# Nanobody design against 3-deoxy-manno-octulosonate cytidylyltransferase

The target is 3-deoxy-manno-octulosonate cytidylyltransferase from Synergistales.

Target sequence: MKTLIVIPARYASTRLPGKPLLRIAGVPLVVRVLRQAMRCTSVTDVLVAADDERIADVVRAEGGQVMLTPPDLPSGGDRVAFAAREYGPADIIFNIQVDDPLVGPDIVDPLTELLAPAECSLIP

Starting nanobody: QVQLQESGGGLVQAGGSLRLSCAASGITVSDAVLAWYRQTPGKQRERIAIILQDGDTAYVDSVKGRFTISRDDAKNTMYLQMNSLIPEDTAVYYCNLNGGGDNAGEVFWGRGTQVTVSS

Folding the sequences together gives this model.
């Protein structure tokens, strides 16, 4: 069974431009979310789907995987779908936003076990 | 040239212990995200333990409290201490390195080492 976490990260935001790179206690938001996602050991892979090389560089420096995605995708959900399609077949896909830095193994790993035999789905 | 060399596998009786090593050359482990995977025949590889650049670790429930991932930056080596082994731990174990710093974006795998736990 293949389980994928996709973290959509858009540089342009009407509320907070550059939000994935904003620092909380010295650490960019995307890095905080990436670290929590990487702790989810029930998950096959973690992938940041970014629209800007500045985000991609930060993810790579942390040892994370990143895919550049078209900047004109209309939503985070569309970005996740694009990245998942390019990545390859997965049975379960978790959509984890950069503004959800507390979503991690306590939530993801139990859900992966409950879903394990059956489904590939996007979960917002 | 980057190489990952696993060692420490073998045959052990249930209740026993093994320590797996993954020695890296051509890349530093301190800059990397490191993990151990295992694979039984006919199944997909499973990530069982991970250690992040900041030293934070995580384990699948089936090995929590029994297995410990660590790294020794001076020896450029990652370890998996495996205690209280059970027959279900029988698998090929692989080390995995996702490079950071100057090796950002690079992914490397070892060739694997067999662990067999007899009852």
């Amino acid at each position: 069974m293949k389980t994928l976490i996709v973290i959509p990260a858009r540089y342009a935001s009407t509320r907070l431009p550059g939000k994935p790179l904003l620092r909380i206690a010295g650490v960019p938001l995307v890095v905080r979310v990436l670290r929590q996602a990487m702790r989810c050991t029930s998950v096959t892979d973690v992938l940041v789907a970014a629209d800007d090389e500045r985000i991609a560089d930060v993810v790579r420096a942390e040892g994370g995987q990143v895919m550049l995605t078209p900047p004109d995708l209309p939503s985070g959900g569309d970005r996740v779908a694009f990245a998942a399609r390019e990545y390859g077949p997965a049975d379960i896909i978790f959509n984890i936003q950069v503004d959800d830095p507390l979503v991690g193994p306590d939530i993801v790993d139990p859900l992966t076990e409950l879903l394990a035999p059956a489904e590939c789905s996007l979960i917002p | 040239q980057v190489q990952l060399q696993e060692s420490g596998g073998g045959l052990v009786q249930a209740g026993g212990s093994l320590r797996l090593s993954c020695a890296a050359s051509g890349i530093t482990v301190s800059d990397a995200v490191l993990a151990w995977y295992r694979q039984t025949p006919g199944k997909q590889r499973e990530r069982i333990a991970i250690i992040l650049q900041d030293g934070d670790t995580a384990y699948v429930d089936s090995v929590k409290g029994r297995f410990t991932i660590s790294r020794d930056d001076a020896k450029n080596t990652m370890y998996l201490q495996m205690n209280s082994l059970i027959p279900e731990d029988t698998a090929v174990y692989y080390c995995n390195l996702n490079g950071g710093g100057d090796n950002a974006g690079e992914v490397f795998w070892g060739r694997g080492t067999q662990v067999t736990v007899s009852s």

All structures and binding effects here come from computation, not measurement.

## The CDR2 and CDR3 loops

Round 1 makes the CDR3 edits p.Asn98Leu and p.Ala104Tyr (numbering is sequential along each chain). Binder Asn98 rests against target Gly63, and binder Ala104 against target Arg60. The predicted verdict is a large loss against the starting design. The variant cannot be placed reliably on the target, so its contacts cannot show which edit is responsible.

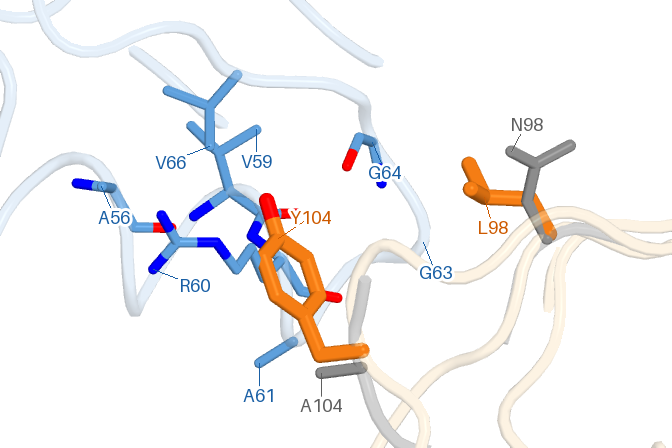
Edits p.Asn98Leu and p.Ala104Tyr overlaid on the earlier pose, with old side chains in gray, new ones in orange and target residues, including Arg60 and Gly63, in blue. Throughout, dashed lines are the polar contacts of just the one model drawn; the text counts only contacts that most of the models share.

Round 2 tries p.Leu52Ile in CDR2, where the leucine contacts target Arg35 and Met38. This variant is predicted to be an impaired binder, and its pose is uncertain. Isoleucine is just as hydrophobic but branches closer to the backbone, which suggests that shape matters here.

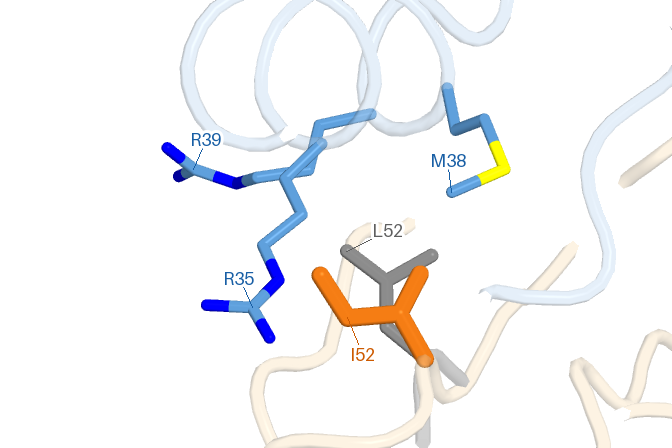
Edit p.Leu52Ile beside target Arg35, Met38 and Arg39.

Round 3 pairs p.Tyr59Phe with p.Ala104Thr. The backbone of binder Tyr59 hydrogen-bonds to target Thr41, while the alanine meets target Arg60. Predicted binding worsens sharply, and no dependable pose emerges. Phenylalanine could make the same backbone bond, so that contact does not explain the loss.

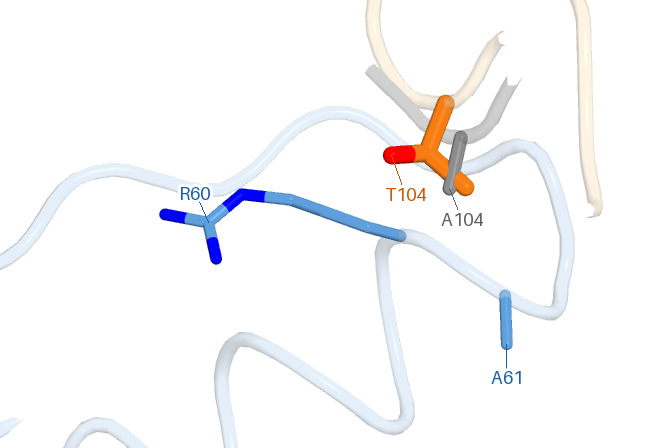
Edit p.Ala104Thr beside target Arg60 and Ala61.

Round 4 introduces p.Gly100Leu and p.Gly101Ser in CDR3. Both glycines graze target Ala61, and the first also brushes target Arg60 and Gly63. The computed verdict is a large loss. There is no trustworthy pose to inspect, but the loop may need the small size or backbone freedom of glycine at position 100. The starting nanobody remains the working design.

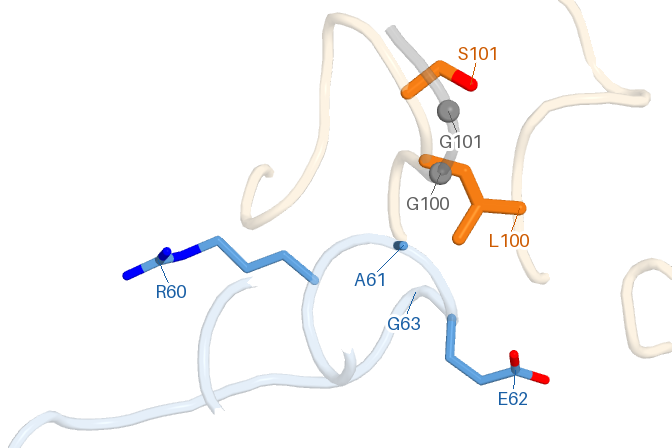
Edits p.Gly100Leu and p.Gly101Ser along target Arg60 to Gly63.

## Around target Arg35, Met38 and Glu62

Round 5 makes p.Asp54Asn, replacing a CDR2 aspartate that forms a salt bridge with target Arg35. The prediction is a greatly impaired binder with no settled pose. Asparagine keeps roughly the same shape without the charge, so the likely cost is losing the salt bridge with nothing to compensate.

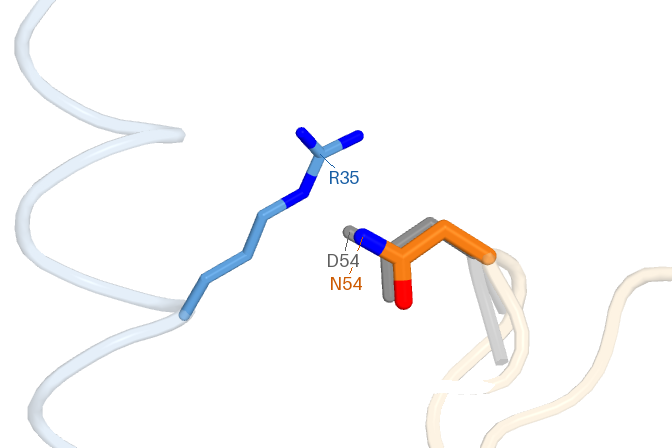
Edit p.Asp54Asn overlaid on the earlier pose beside target Arg35.

Round 6 combines p.Gln53Pro and p.Asn98Gly. Binder Gln53 hydrogen-bonds to the backbone of target Ala61 and lies against target Glu62, while binder Asn98 meets target Gly63. Modelled binding worsens greatly, and the placement is unreliable. Proline could distort CDR2 and glycine could loosen CDR3, but their effects cannot be separated.

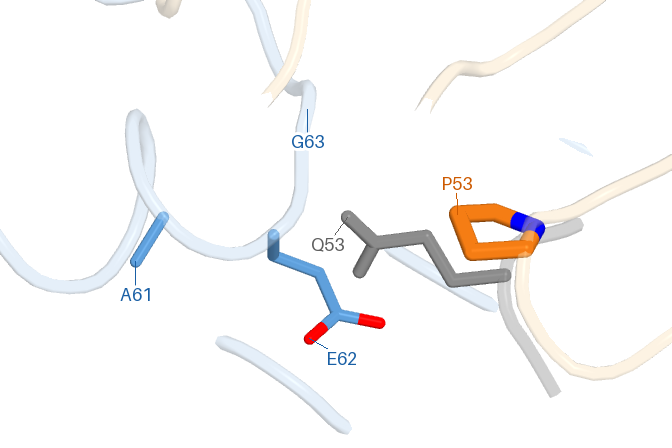
Edit p.Gln53Pro near target Ala61, Glu62 and Gly63.

Round 7 tries p.Ile50Tyr in CDR2, where the isoleucine sits against target Met38. The predicted verdict is a large loss. No clear binding mode results, though a bulky ring with a polar tip plausibly fits the methionine less well than isoleucine does.

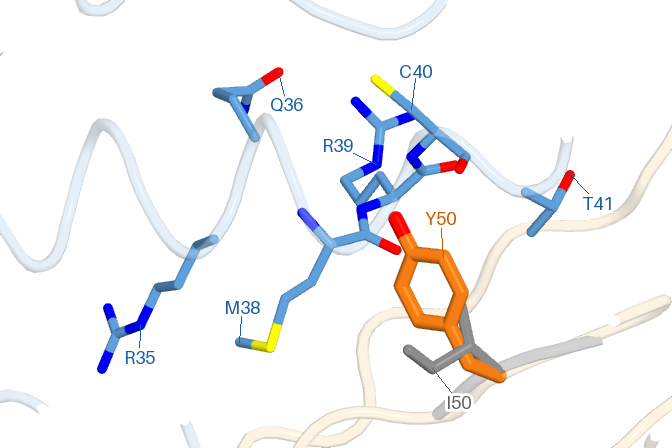
Edit p.Ile50Tyr overlaid on the earlier pose near target Met38, Arg39 and Thr41.

Round 8 joins p.Ile50Val, at that same contact with target Met38, to p.Gly99Asp, at a CDR3 glycine that skims target Arg60 and Gly63. The variant is computed to be a much poorer binder, with an unresolved pose. Valine may be too short where tyrosine is too large, although the aspartate could equally be responsible. The working design is still the starting sequence.

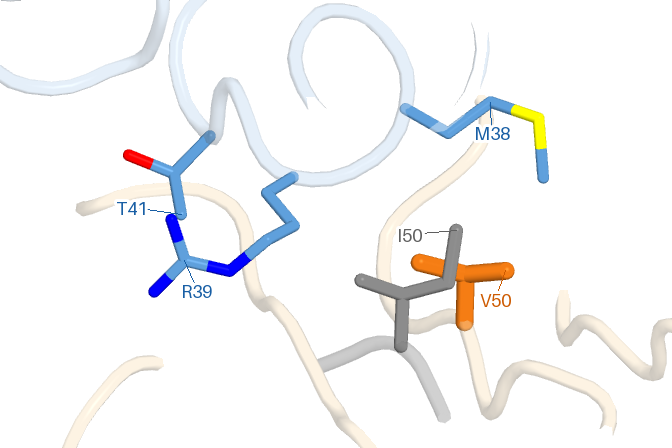
Edit p.Ile50Val beside target Met38, Arg39 and Thr41.

## Around target Arg39, Thr41 and Arg60

Round 9 makes p.Thr57Ile and p.Gly99Tyr. Binder Thr57 has only glancing contact with target Arg39, as binder Gly99 does with target Arg60 and Gly63. Binding is predicted to worsen sharply, and the variant has no credible placement. Both variants that replace Gly99 fare badly, hinting that a side chain is unwelcome there, but neither isolates the edit.

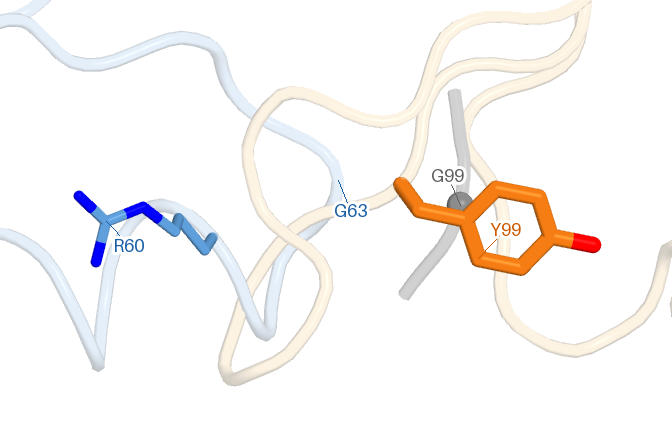
Edit p.Gly99Tyr overlaid on the earlier pose near target Arg60 and Gly63.

Round 10 tries p.Ala104Pro, at the CDR3 alanine that leans on target Arg60. The predicted verdict is a gain, and the variant becomes the working design. Proline keeps the same partner, so the benefit may come from its ring holding the loop in a suitable shape. Tyrosine and threonine, tried here alongside other edits, offer no such restraint.

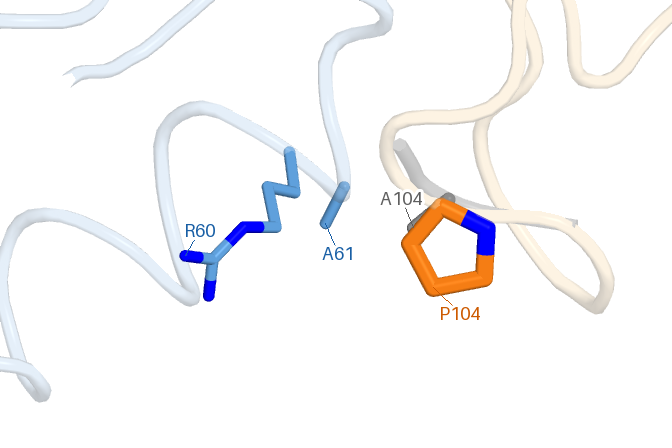
Edit p.Ala104Pro beside target Arg60 and Ala61.

Round 11 adds p.Tyr59Asn and p.Gly105Asn. In the working design, binder Tyr59 now only brushes target Thr41, and binder Gly105 grazes target Arg60. The result is a severely impaired binder in the prediction, and both edits are dropped. With the pose in doubt, contacts give no explanation, though either original residue might support its own loop.

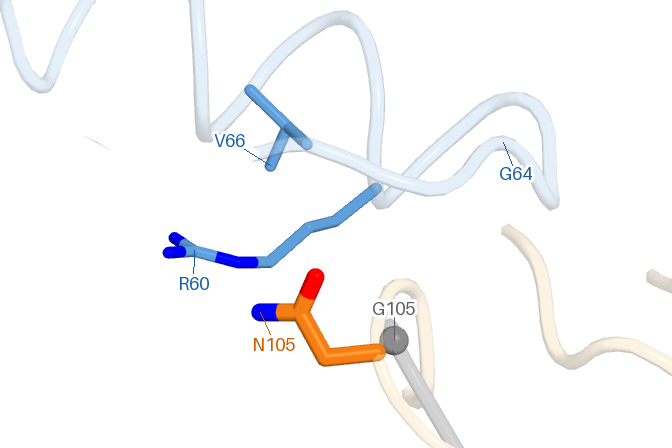
Edit p.Gly105Asn overlaid on the earlier pose near target Arg60, Gly64 and Val66.

## The target helices and their neighbours

Round 12 combines p.Leu52Gln and p.Asp56Glu. The leucine lies across target Arg35, Met38 and Arg39, and the aspartate forms a salt bridge with that same Arg39. Predicted binding worsens greatly, so neither edit is kept. The pose is indeterminate, but glutamine may be too polar for the leucine's site, or the longer glutamate may misplace its charge.

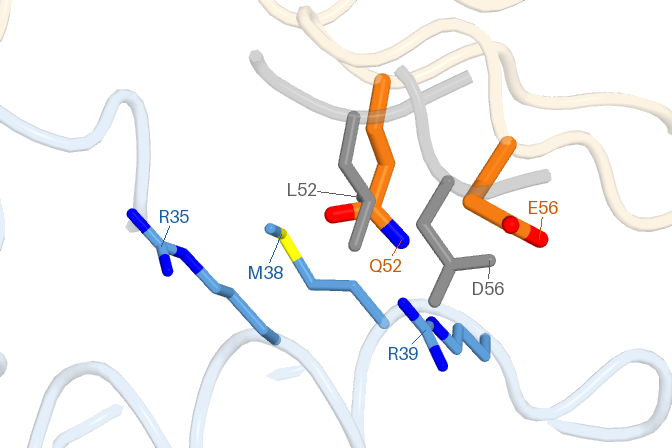
Edits p.Leu52Gln and p.Asp56Glu facing target Arg35, Met38 and Arg39.

Round 13 pairs p.Gln53Ile with p.Asn98Arg. The glutamine still hydrogen-bonds to the backbone of target Ala61 and contacts target Glu62, and the asparagine still meets target Gly63. The computed verdict is a gain, and both edits join the working design.

Binder Ile53 gives up the hydrogen bond but stays against target Glu62. Binder Arg98 lies along target Gly63 and Gly64 and forms a salt bridge with target Asp45. Its reach and charge, which leucine and glycine lack, may help, but the gain belongs to the pair.

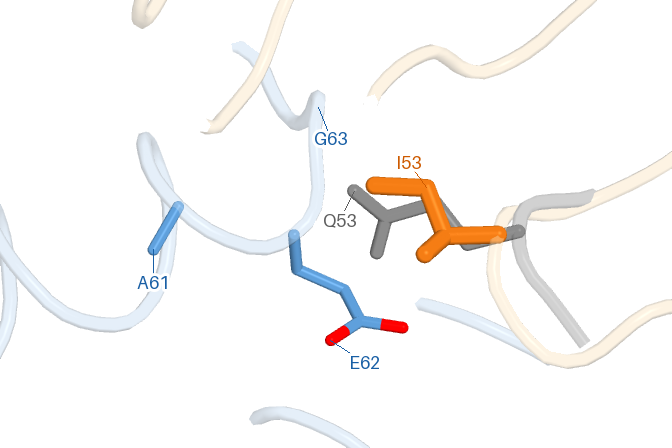
Edit p.Gln53Ile near target Ala61, Glu62 and Gly63.

Round 14 makes p.Asp54Gln and p.Gly101Tyr. The aspartate rests on target Arg35 and forms a salt bridge with it, while the glycine only skims target Ala61. The variant is predicted to be an improved binder, and both edits carry forward.

Binder Gln54 stays against target Arg35 without the salt bridge. Binder Tyr101 settles against target Ala61, and their backbones share a hydrogen bond. At target Arg39, the salt bridge from binder Asp56 disappears and a hydrogen bond from the backbone of binder Thr57 appears. Position 54 can therefore be neutral in this setting, despite round 5. Glutamine's extra length or the new CDR3 contact may provide compensation that asparagine alone does not.

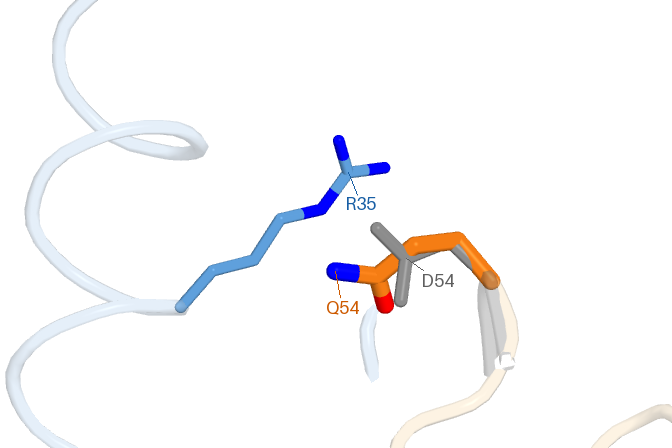
Edit p.Asp54Gln beside target Arg35.

Round 15 tries p.Leu52Phe, at the leucine spanning target Arg35, Met38 and Arg39. Modelled binding worsens sharply, and the leucine is retained. Phenylalanine keeps target Met38 and Arg39 but loses Arg35, while a backbone hydrogen bond appears between binder Gly105 and target Arg60. Together with the isoleucine and glutamine variants, this suggests a site suited to leucine's particular nonpolar shape.

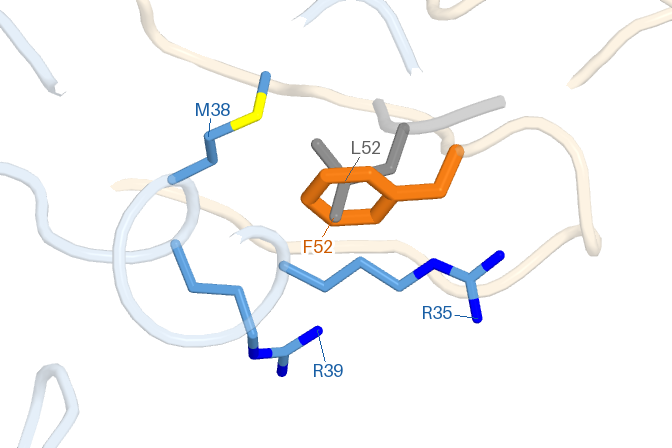
Edit p.Leu52Phe facing target Arg35, Met38 and Arg39.

## The whole interface

The best design overall carries p.Gln53Ile, p.Asp54Gln, p.Asn98Arg, p.Gly101Tyr and p.Ala104Pro. It is predicted to bind far better than the starting nanobody, with moderate confidence in the modelled interface.

Final nanobody: QVQLQESGGGLVQAGGSLRLSCAASGITVSDAVLAWYRQTPGKQRERIAIILIQGDTAYVDSVKGRFTISRDDAKNTMYLQMNSLIPEDTAVYYCNLRGGYDNPGEVFWGRGTQVTVSS

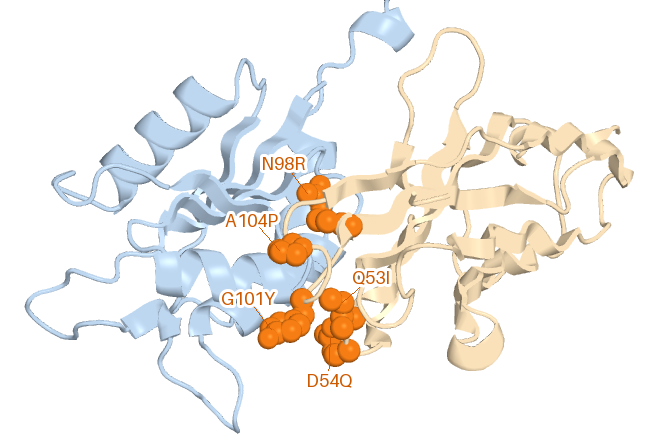
The final complex, with the target in pale blue, the binder in pale orange and side chains that differ from the start as orange spheres.

Around target Met38, the predictions favor aliphatic side chains: binder Val33, Ile50 and Leu52, with the clearest evidence for leucine at 52. Binder Arg47 hydrogen-bonds to the target backbone at Met38 and Cys40, while binder Ala58 and Val60 contact target Arg39 and Thr41, respectively. Like Val33, these residues are never edited, so their importance is inferred from the structure alone.

Along target Arg60 to Gly64, the predictions favor proline at binder position 104, the only gain traced to a single edit. They also favor nonpolar Ile53 together with long, cationic Arg98, and aromatic Tyr101 together with neutral Gln54, which faces target Arg35. Close fit and backbone hydrogen bonds appear to matter more than salt bridges, since even the bridge to target Asp45 is absent from the final model.

The predictions argue against reshaping binder Leu52, putting tyrosine at position 50, or changing Asp54 to asparagine alone. More tentatively, because the evidence comes from paired edits, they favor keeping binder Tyr59 and the CDR3 glycines at 99, 100 and 105, however lightly these touch the target.